Client: The target is an addiction module HigA family antidote from an unclassified Janthinobacterium, with this sequence: MSRQHNPPYPGEVIREFLGEMTIPDAATRLGVDHVTLQQVITGAVRISHDMALRLGDVFGTSSEIWSEMQLQFDLYQVGKIKHPKN

The starting nanobody is: QVQLVESGGGLVQAGDSLRLSCAASGRTDSLIWMGWFRQAPGKERERVASIITDNGSTDYADSVKGRFTISRDNAKRTLYLQMNTLKPEDTAVYYCAALSQRFRLYWGQGTQVTVSS

Predicted complex (target, then binder):
């Protein structure tokens, strides 16, 4: 597993998949509370294993894509905090 | 990085078939997922079909299951959408999308499909 240089935050990618769909409508399709989804999209909450399964199902991806995306972002954030880049 | 160009759209009658192509160029060896989306005027963009590149697993929206087939060529540089038994409600601009292993999502410019009754 290799660390990405400046990966997108996962919420940005979710937004790209959703397009113009509102967060309440997206939450309904995912079967989750819309506040929970909003927190994931804004980055206040990590993509959980359960959310990764739901995203994979709704977007036609694997759940592993979302879990790996979150991991790569987490690793980037740790590197950024420990060794900030200008 | 990755450029996607759709082709194969056109005007057809209900019941006809069309095959869309999406030519990928650039760093295409890093793509982990590809898909087709469509957007009709005044409607939200919707996912139509997708494929996971490493194992070939596919997924389809309920509205197209049994009628549309997503596939890739042997070099995995061209994505196809075979659309059979077309209906007027399939009328839309069809977009190719690809997700890289760096989690960047790329979009084509789209190709128009119009199905007359």
């Amino acid at each position: 597993m290799s660390r990405q240089h400046n990966p997108p935050y996962p919420g940005e990618v979710i937004r790209e998949f959703l397009g113009e769909m509102t967060i309440p409508d997206a939450a309904t399709r995912l079967g989750v509370d819309h506040v929970t989804l909003q927190q994931v999209i804004t980055g206040a909450v990590r993509i959980s294993h359960d959310m990764a399964l739901r995203l994979g199902d709704v977007f036609g991806t694997s759940s592993e894509i979302w879990s790996e995306m979150q991991l790569q972002f987490d690793l980037y954030q740790v590197g950024k905090i420990k060794h900030p880049k200008n | 990085q990755v450029q996607l160009v759709e082709s194969g759209g056109g005007l057809v009658q209900a019941g006809d078939s069309l095959r869309l192509s999406c030519a990928a160029s650039g760093r295409t060896d890093s793509l982990i997922w590809m898909g087709w989306f469509r957007q009709a005027p005044g409607k939200e963009r919707e996912r139509v079909a997708s494929i996971i590149t490493d194992n070939g697993s596919t997924d389809y929206a309920d509205s197209v299951k049994g009628r549309f087939t997503i596939s890739r060529d042997n070099a995995k540089r061209t994505l196809y959408l075979q659309m059979n038994t077309l209906k007027p409600e399939d009328t839309a601009v069809y977009y190719c999308a690809a997700l890289s292993q760096r989690f960047r999502l790329y979009w084509g410019q789209g190709t128009q499909v119009t199905v007359s009754s």

Consultant: Every structure here is computed, and every verdict on binding comes from a predicted interface rather than a measurement.

Client: Numbering each chain sequentially, the first round puts Arg102Val and Phe103Leu into the nanobody's CDR3. What happens?

Consultant: Arg102 rests against the target's Gln4, while Phe103 lies against its Gln4, Pro8, Glu68, Met69 and Gln72. Predicted affinity falls sharply, and the variant has no reliable docking position. Leucine may be too small to replace such a well-connected ring, though the two mutations cannot be separated here.

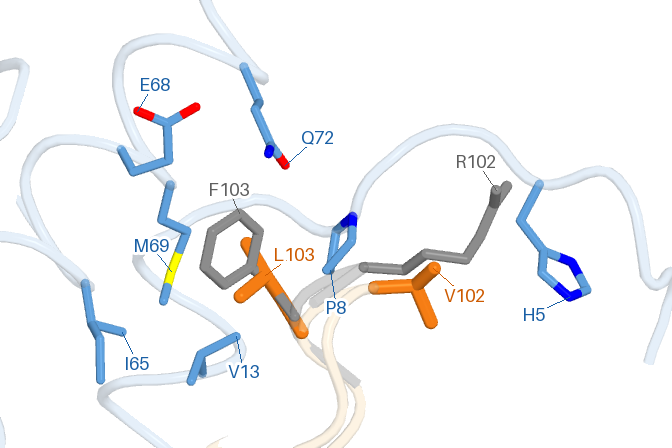
Phe103Leu and Arg102Val near target Pro8, Ile65, Glu68, Met69 and Gln72, with old side chains gray, new ones orange and target residues blue. Here and below, any dashes link polar atoms that lie close in one sampled model; the text counts only contacts that most of the models share.

Client: What about Phe103Tyr alone?

Consultant: This adds a hydroxyl to the ring that bridges the target's N-terminal loop and the helix carrying Met69. The variant ranks lower. Tyrosine keeps the other contacts but loses target Gln4, and the nanobody's Gln39 loses its hydrogen bond to target Glu20. The site probably has little room for an extra polar group.

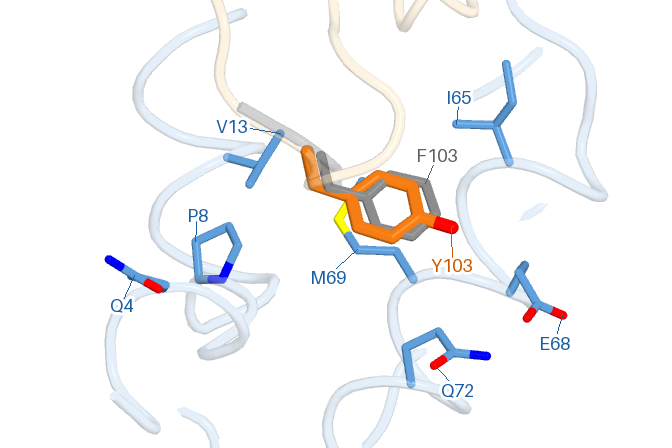
Phe103Tyr among target Gln4, Pro8, Glu68, Met69 and Gln72.

Client: And Ser50Glu, in CDR2?

Consultant: Ser50 hydrogen-bonds to the backbone of target Gly60. Glutamate makes a poorer predicted binder. It bonds to target Ser62 instead, and the nanobody shifts: its Ile32 leaves target Ile65, its Trp33 loses target Phe17 and Gly60, and its Asp54 approaches the like-charged target Glu68. The longer side chain seems to win new bonds at the expense of the surrounding fit.

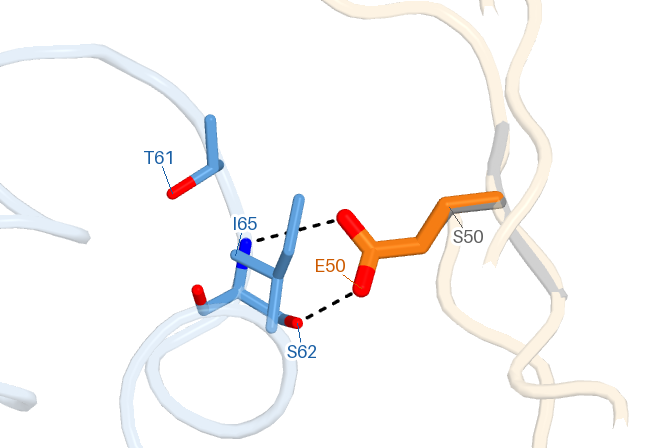
Ser50Glu near target Thr61, Ser62 and Ile65, with the old binder overlaid on the new pose.

Client: How do Phe103Asn and Arg104Lys fare together?

Consultant: Phe103 makes the broad contact already described, and Arg104 lies on target Pro8 while hydrogen-bonding to the backbone of target Asn6. The pair is predicted to be severely damaging, leaving no trustworthy model of the complex. Asparagine gives up the nonpolar ring, and lysine keeps the charge without arginine's flat bonding group; either could be responsible.

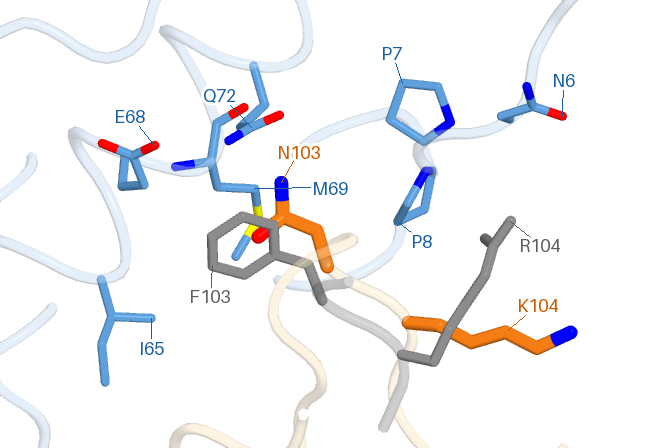
Phe103Asn and Arg104Lys beside target Asn6, Pro8, Met69 and Gln72.

Client: What does Trp33Tyr do in CDR1?

Consultant: Trp33 touches target Phe17 and Thr61 and hydrogen-bonds to the backbone of target Gly60. Predicted affinity rises, so this becomes the parent sequence. Tyrosine keeps both packing partners, adds packing on Gly60 and bonds to the backbone of target Phe59 instead. The nanobody's Ser50 also settles against Gly60 and its Phe103 reaches target Ile65, although its Ile52 leaves target Ser62. The slimmer ring may let the surfaces sit more snugly.

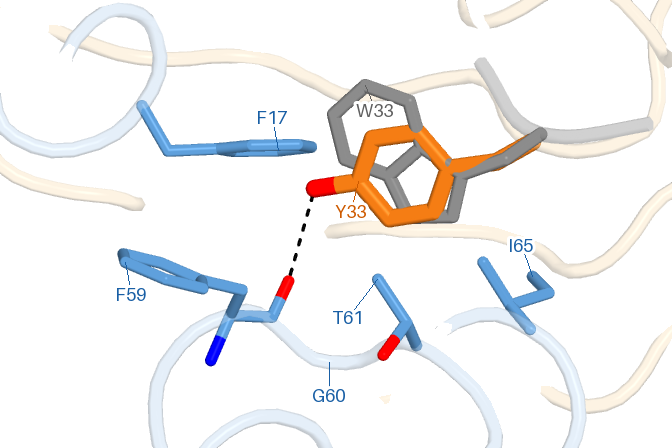
Trp33Tyr with target Phe17, Phe59, Gly60 and Thr61.

Client: From that parent, what about Tyr33Pro with Arg102Met?

Consultant: Tyr33 has the packing and backbone bond just described, whereas Arg102 now only grazes target Pro8. This variant is predicted to bind far worse, and its placement is uncertain. I suspect proline, which offers neither an aromatic face nor a hydrogen-bond donor and constrains the backbone, but it is not tested alone.

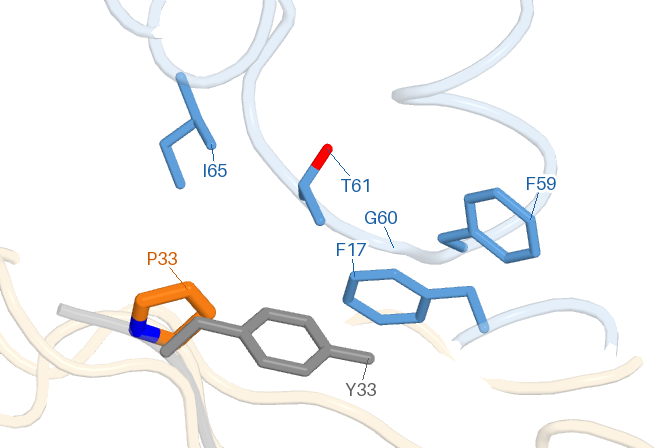
Tyr33Pro near target Phe17, Phe59, Gly60 and Thr61, with the variant overlaid on the earlier pose.

Client: Suppose the mutations are Ile52Met and Arg102Ser.

Consultant: Ile52, in CDR2, rests on target Thr61, and Arg102 has only that glancing contact with target Pro8. The combination is predicted to be advantageous, and both mutations enter the parent sequence. Met52 touches target Ile65 as well as Thr61, and the nanobody's Leu99 joins it on Ile65. Ser102 merely brushes target Gln4 and Pro8. Methionine's flexible reach plausibly extends a nonpolar cluster, though this round alone cannot assign credit.

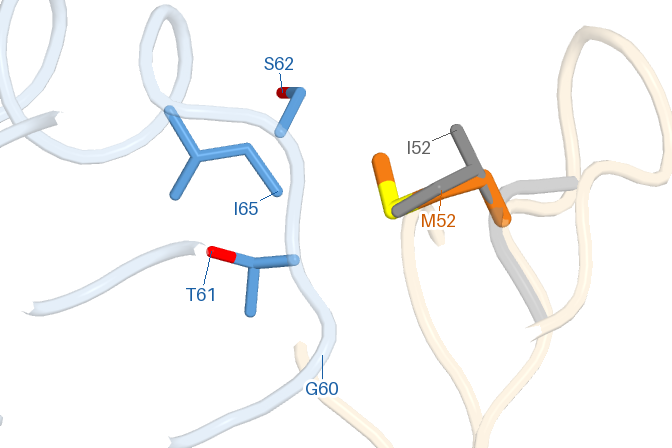
Ile52Met beside target Thr61, Ser62 and Ile65.

Client: How does Phe103Tyr behave in this background?

Consultant: Phe103 now contacts target Pro8, Ile65, Glu68, Met69 and Gln72. With tyrosine, predicted affinity falls again. The ring retains the last three partners but loses Pro8 and Ile65, both nonpolar. In two backgrounds, then, the hydroxyl appears to disturb how the ring sits.

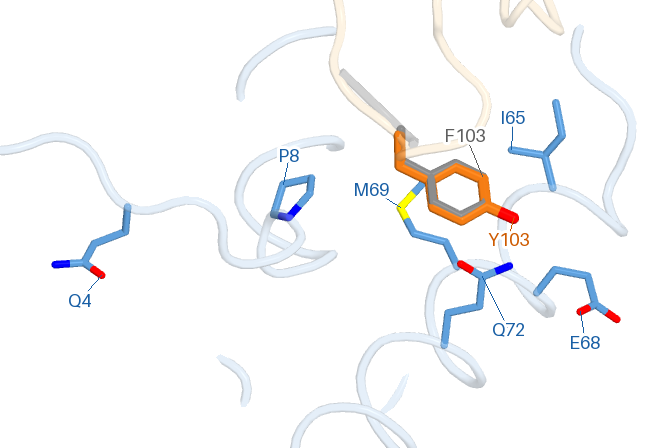
Phe103Tyr among target Pro8, Ile65, Glu68, Met69 and Gln72.

Client: What about Asp59Tyr in CDR2?

Consultant: The nanobody's Asp59 lies against target Gly60. The mutation is predicted to be tolerated, with no real gain, so the parent stays. Tyrosine adds contact with target Thr61, but the nanobody's Tyr33 comes off Gly60, and its Arg47 loses backbone bonds to target Val58 and Phe59. The gains and losses may cancel.

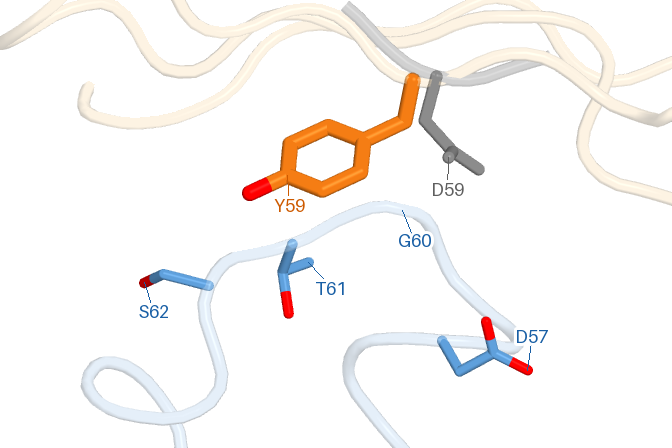
Asp59Tyr near target Asp57, Gly60 and Thr61.

Client: And Tyr33Glu combined with Arg104Tyr?

Consultant: Tyr33 sits against target Phe17, Gly60 and Thr61 and bonds to the Phe59 backbone; Arg104 holds target Asn6 and Pro8. The result is a much poorer predicted binder, with no dependable arrangement of the chains. A carboxylate should suit neither a phenyl ring nor a backbone carbonyl, but losing the arginine could matter too.

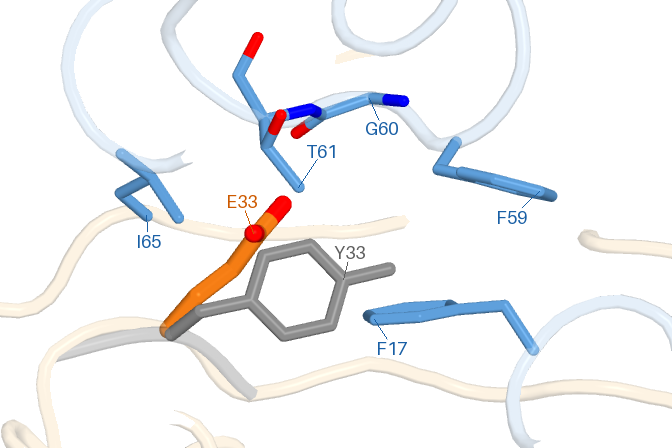
Tyr33Glu near target Phe17, Phe59, Gly60 and Thr61, with the variant superimposed on the earlier pose.

Client: What happens with Asp59Glu?

Consultant: This lengthens the acidic side chain touching target Gly60. Predicted affinity holds about steady, and the parent is unchanged. Glutamate keeps that contact, while the nanobody's Arg47 loses its Phe59 bond and Gly60 packing on the target, and its Arg104 loses the bond to target Asn6. The contacts do not explain why those losses cost so little.

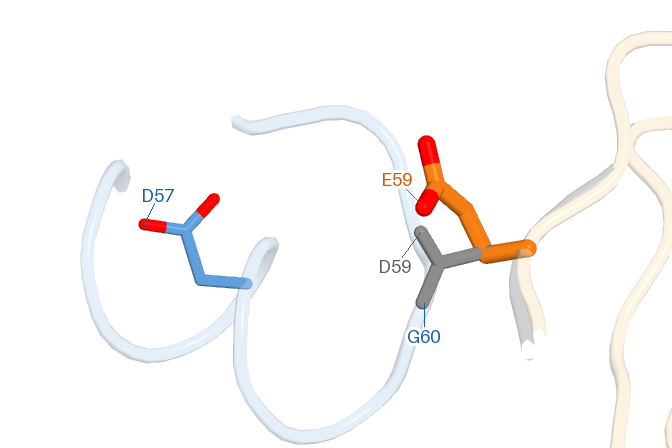
Asp59Glu near target Asp57 and Gly60.

Client: What if Tyr33Trp comes with Gln101Arg?

Consultant: Tyr33 bonds to target Phe59 beside Phe17, and Gln101, in CDR3, bonds through its own backbone to target Gln4. The variant ranks about level with the parent and is not carried forward. Tryptophan returns to bonding with target Gly60, while Arg101 keeps the Gln4 bond, which needs no particular side chain. The nanobody's Met52 gains target Ser62, and its Ser50 stops packing on Gly60. Tyrosine's earlier advantage may depend on its neighbors, or arginine may compensate.

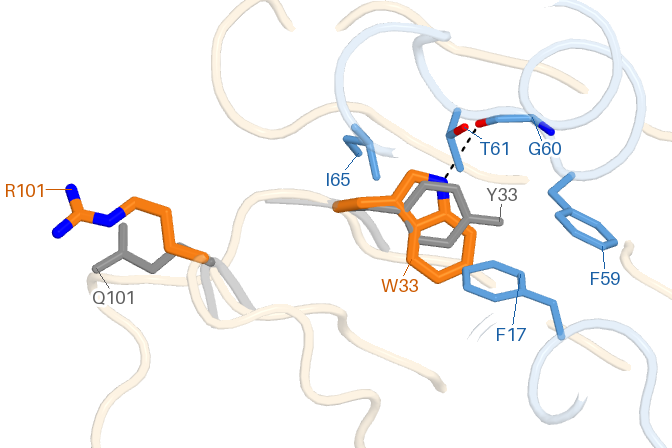
Tyr33Trp, made together with Gln101Arg, beside target Phe17, Phe59, Gly60 and Thr61.

Client: How about Ser102Asn?

Consultant: Ser102 only skims target Gln4 and Pro8. Predicted binding is essentially unchanged, so serine stays. Asparagine skims the same residues, suggesting that this position lies at the rim of the interface.

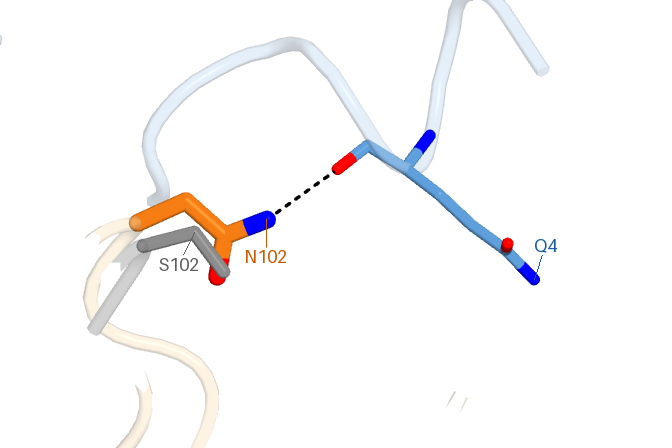
Ser102Asn near target Gln4.

Client: What do Ile32Trp and Met52Thr do?

Consultant: Ile32, in CDR1, and Met52 both lean on target Ile65, and Met52 also meets target Thr61. This variant ranks far lower. Trp32 touches Ile65 and target Glu68, but Thr52 makes no lasting contact. The nanobody's Leu99 also leaves Ile65, and its Ser50 no longer packs against target Gly60. Threonine may be too short, or tryptophan may crowd the cluster apart.

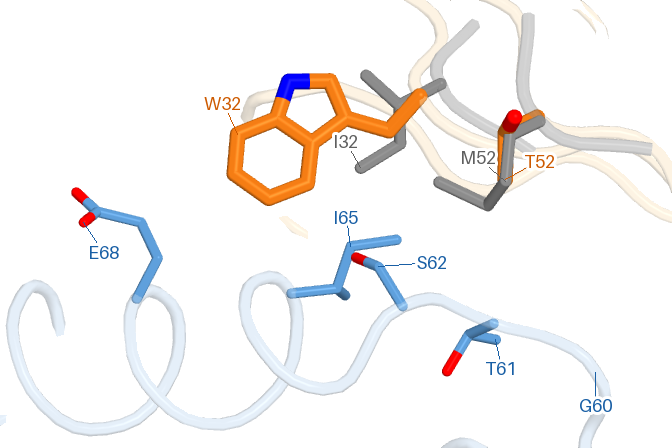
Met52Thr and Ile32Trp around target Thr61, Ile65 and Glu68.

Client: And Ile32Val with Tyr33His?

Consultant: Ile32 covers target Ile65, next to Tyr33 on target Phe17 and the Phe59 to Thr61 stretch. Predicted affinity falls steeply, and no convincing binding mode emerges. Both replacements are smaller, and histidine is more polar, so together they may leave this surface poorly covered. Their separate effects are unknown.

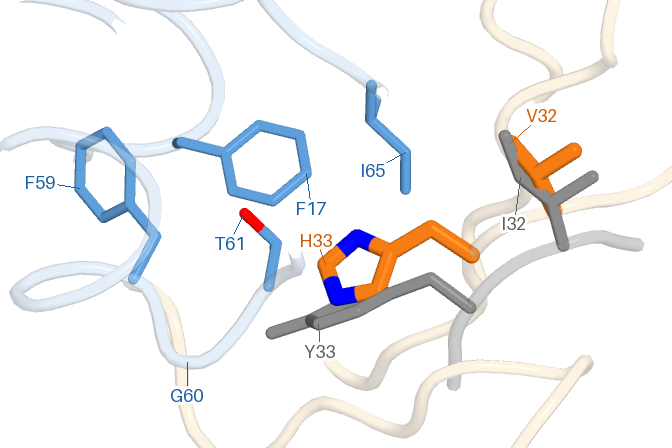
Tyr33His and Ile32Val near target Phe17, Phe59, Thr61 and Ile65.

Client: What about Ser50Lys?

Consultant: Ser50 nestles against target Gly60 and bonds to its backbone. Lysine is predicted to be highly damaging, and the model cannot place the nanobody with any certainty. Since glutamate also ranks lower here, the likely problem is fitting a long, charged side chain of either sign so close to the target's backbone.

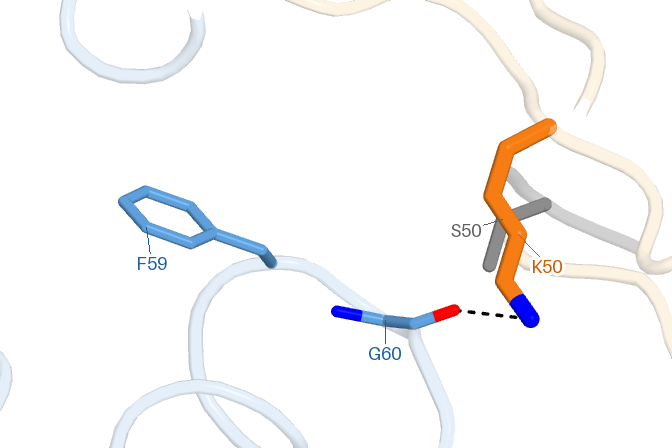
Ser50Lys beside target Phe59 and Gly60.

Client: What does Ser102Arg do?

Consultant: It restores the original residue where serine lightly touches target Gln4 and Pro8. The variant is predicted to bind about as well as the parent, which is retained. Arginine just brushes target His5 and Pro8, and the nanobody's Tyr33 loses its packing on target Gly60. This reversal isolates Ile52Met, pointing to methionine as the source of the earlier paired gain.

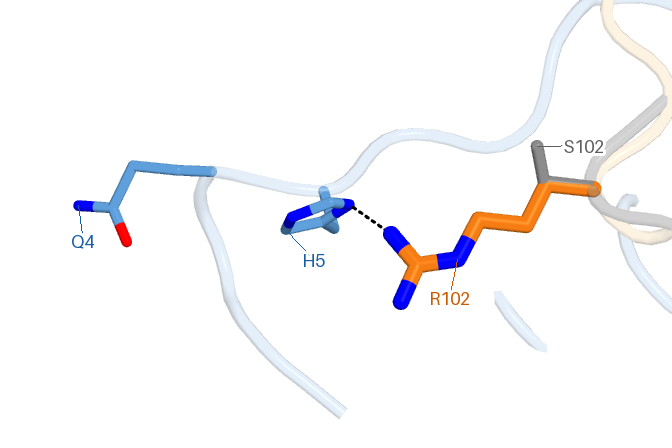
Ser102Arg near target Gln4 and His5.

Client: And Gly56Asp in CDR2?

Consultant: Gly56 has no persistent contact with the target. The mutation is predicted to be neutral and is not kept. Aspartate makes no lasting contact either, so its charge probably just faces solvent.

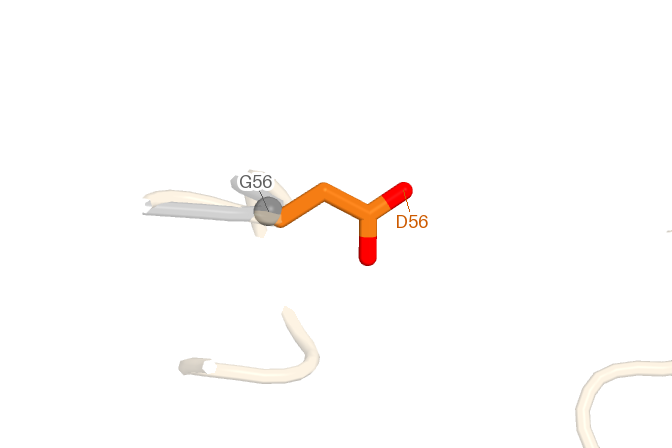
Gly56Asp, with no target residue close enough to be drawn.

Client: Which design comes out best overall?

Consultant: The one carrying Trp33Tyr, Ile52Met and Arg102Ser. It ranks far higher than the starting nanobody, with a confidently predicted interface: QVQLVESGGGLVQAGDSLRLSCAASGRTDSLIYMGWFRQAPGKERERVASIMTDNGSTDYADSVKGRFTISRDNAKRTLYLQMNTLKPEDTAVYYCAALSQSFRLYWGQGTQVTVSS

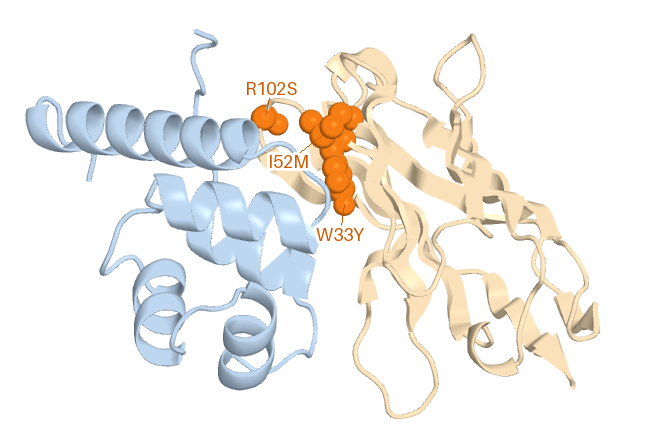
The final complex, with the target pale blue, the binder pale orange and side chains that differ from the start as orange spheres.

Client: So what does this target want from a binder?

Consultant: The predictions favor phenylalanine at nanobody position 103, spanning target Pro8 and the helix from Ile65 to Gln72. They favor a large aromatic hydrogen-bond donor at 33, against target Phe17 and the backbone around Gly60: tyrosine ranks higher in the direct comparison, though tryptophan can serve. Position 50 suits a small serine, and 52 suits a flexible, nonpolar methionine that joins the nanobody's Ile32 and Leu99 on target Ile65.

Arg104 is worth keeping for its hold on target Asn6 and Pro8, although it is only ever mutated alongside another residue. The nanobody's Leu105 and framework residues Phe37, Gln39, Glu44, Arg45 and Arg47 also contact the target, but their importance is untested. Nanobody positions 56, 59 and 102, and probably 101, accept the replacements tried with little predicted change.

The predictions argue against a hydroxyl on the ring at 103 and against long, charged side chains at 50. Every variant that puts something smaller than a six-membered aromatic ring at 33 or 103 also ranks far lower, though each carries a second mutation.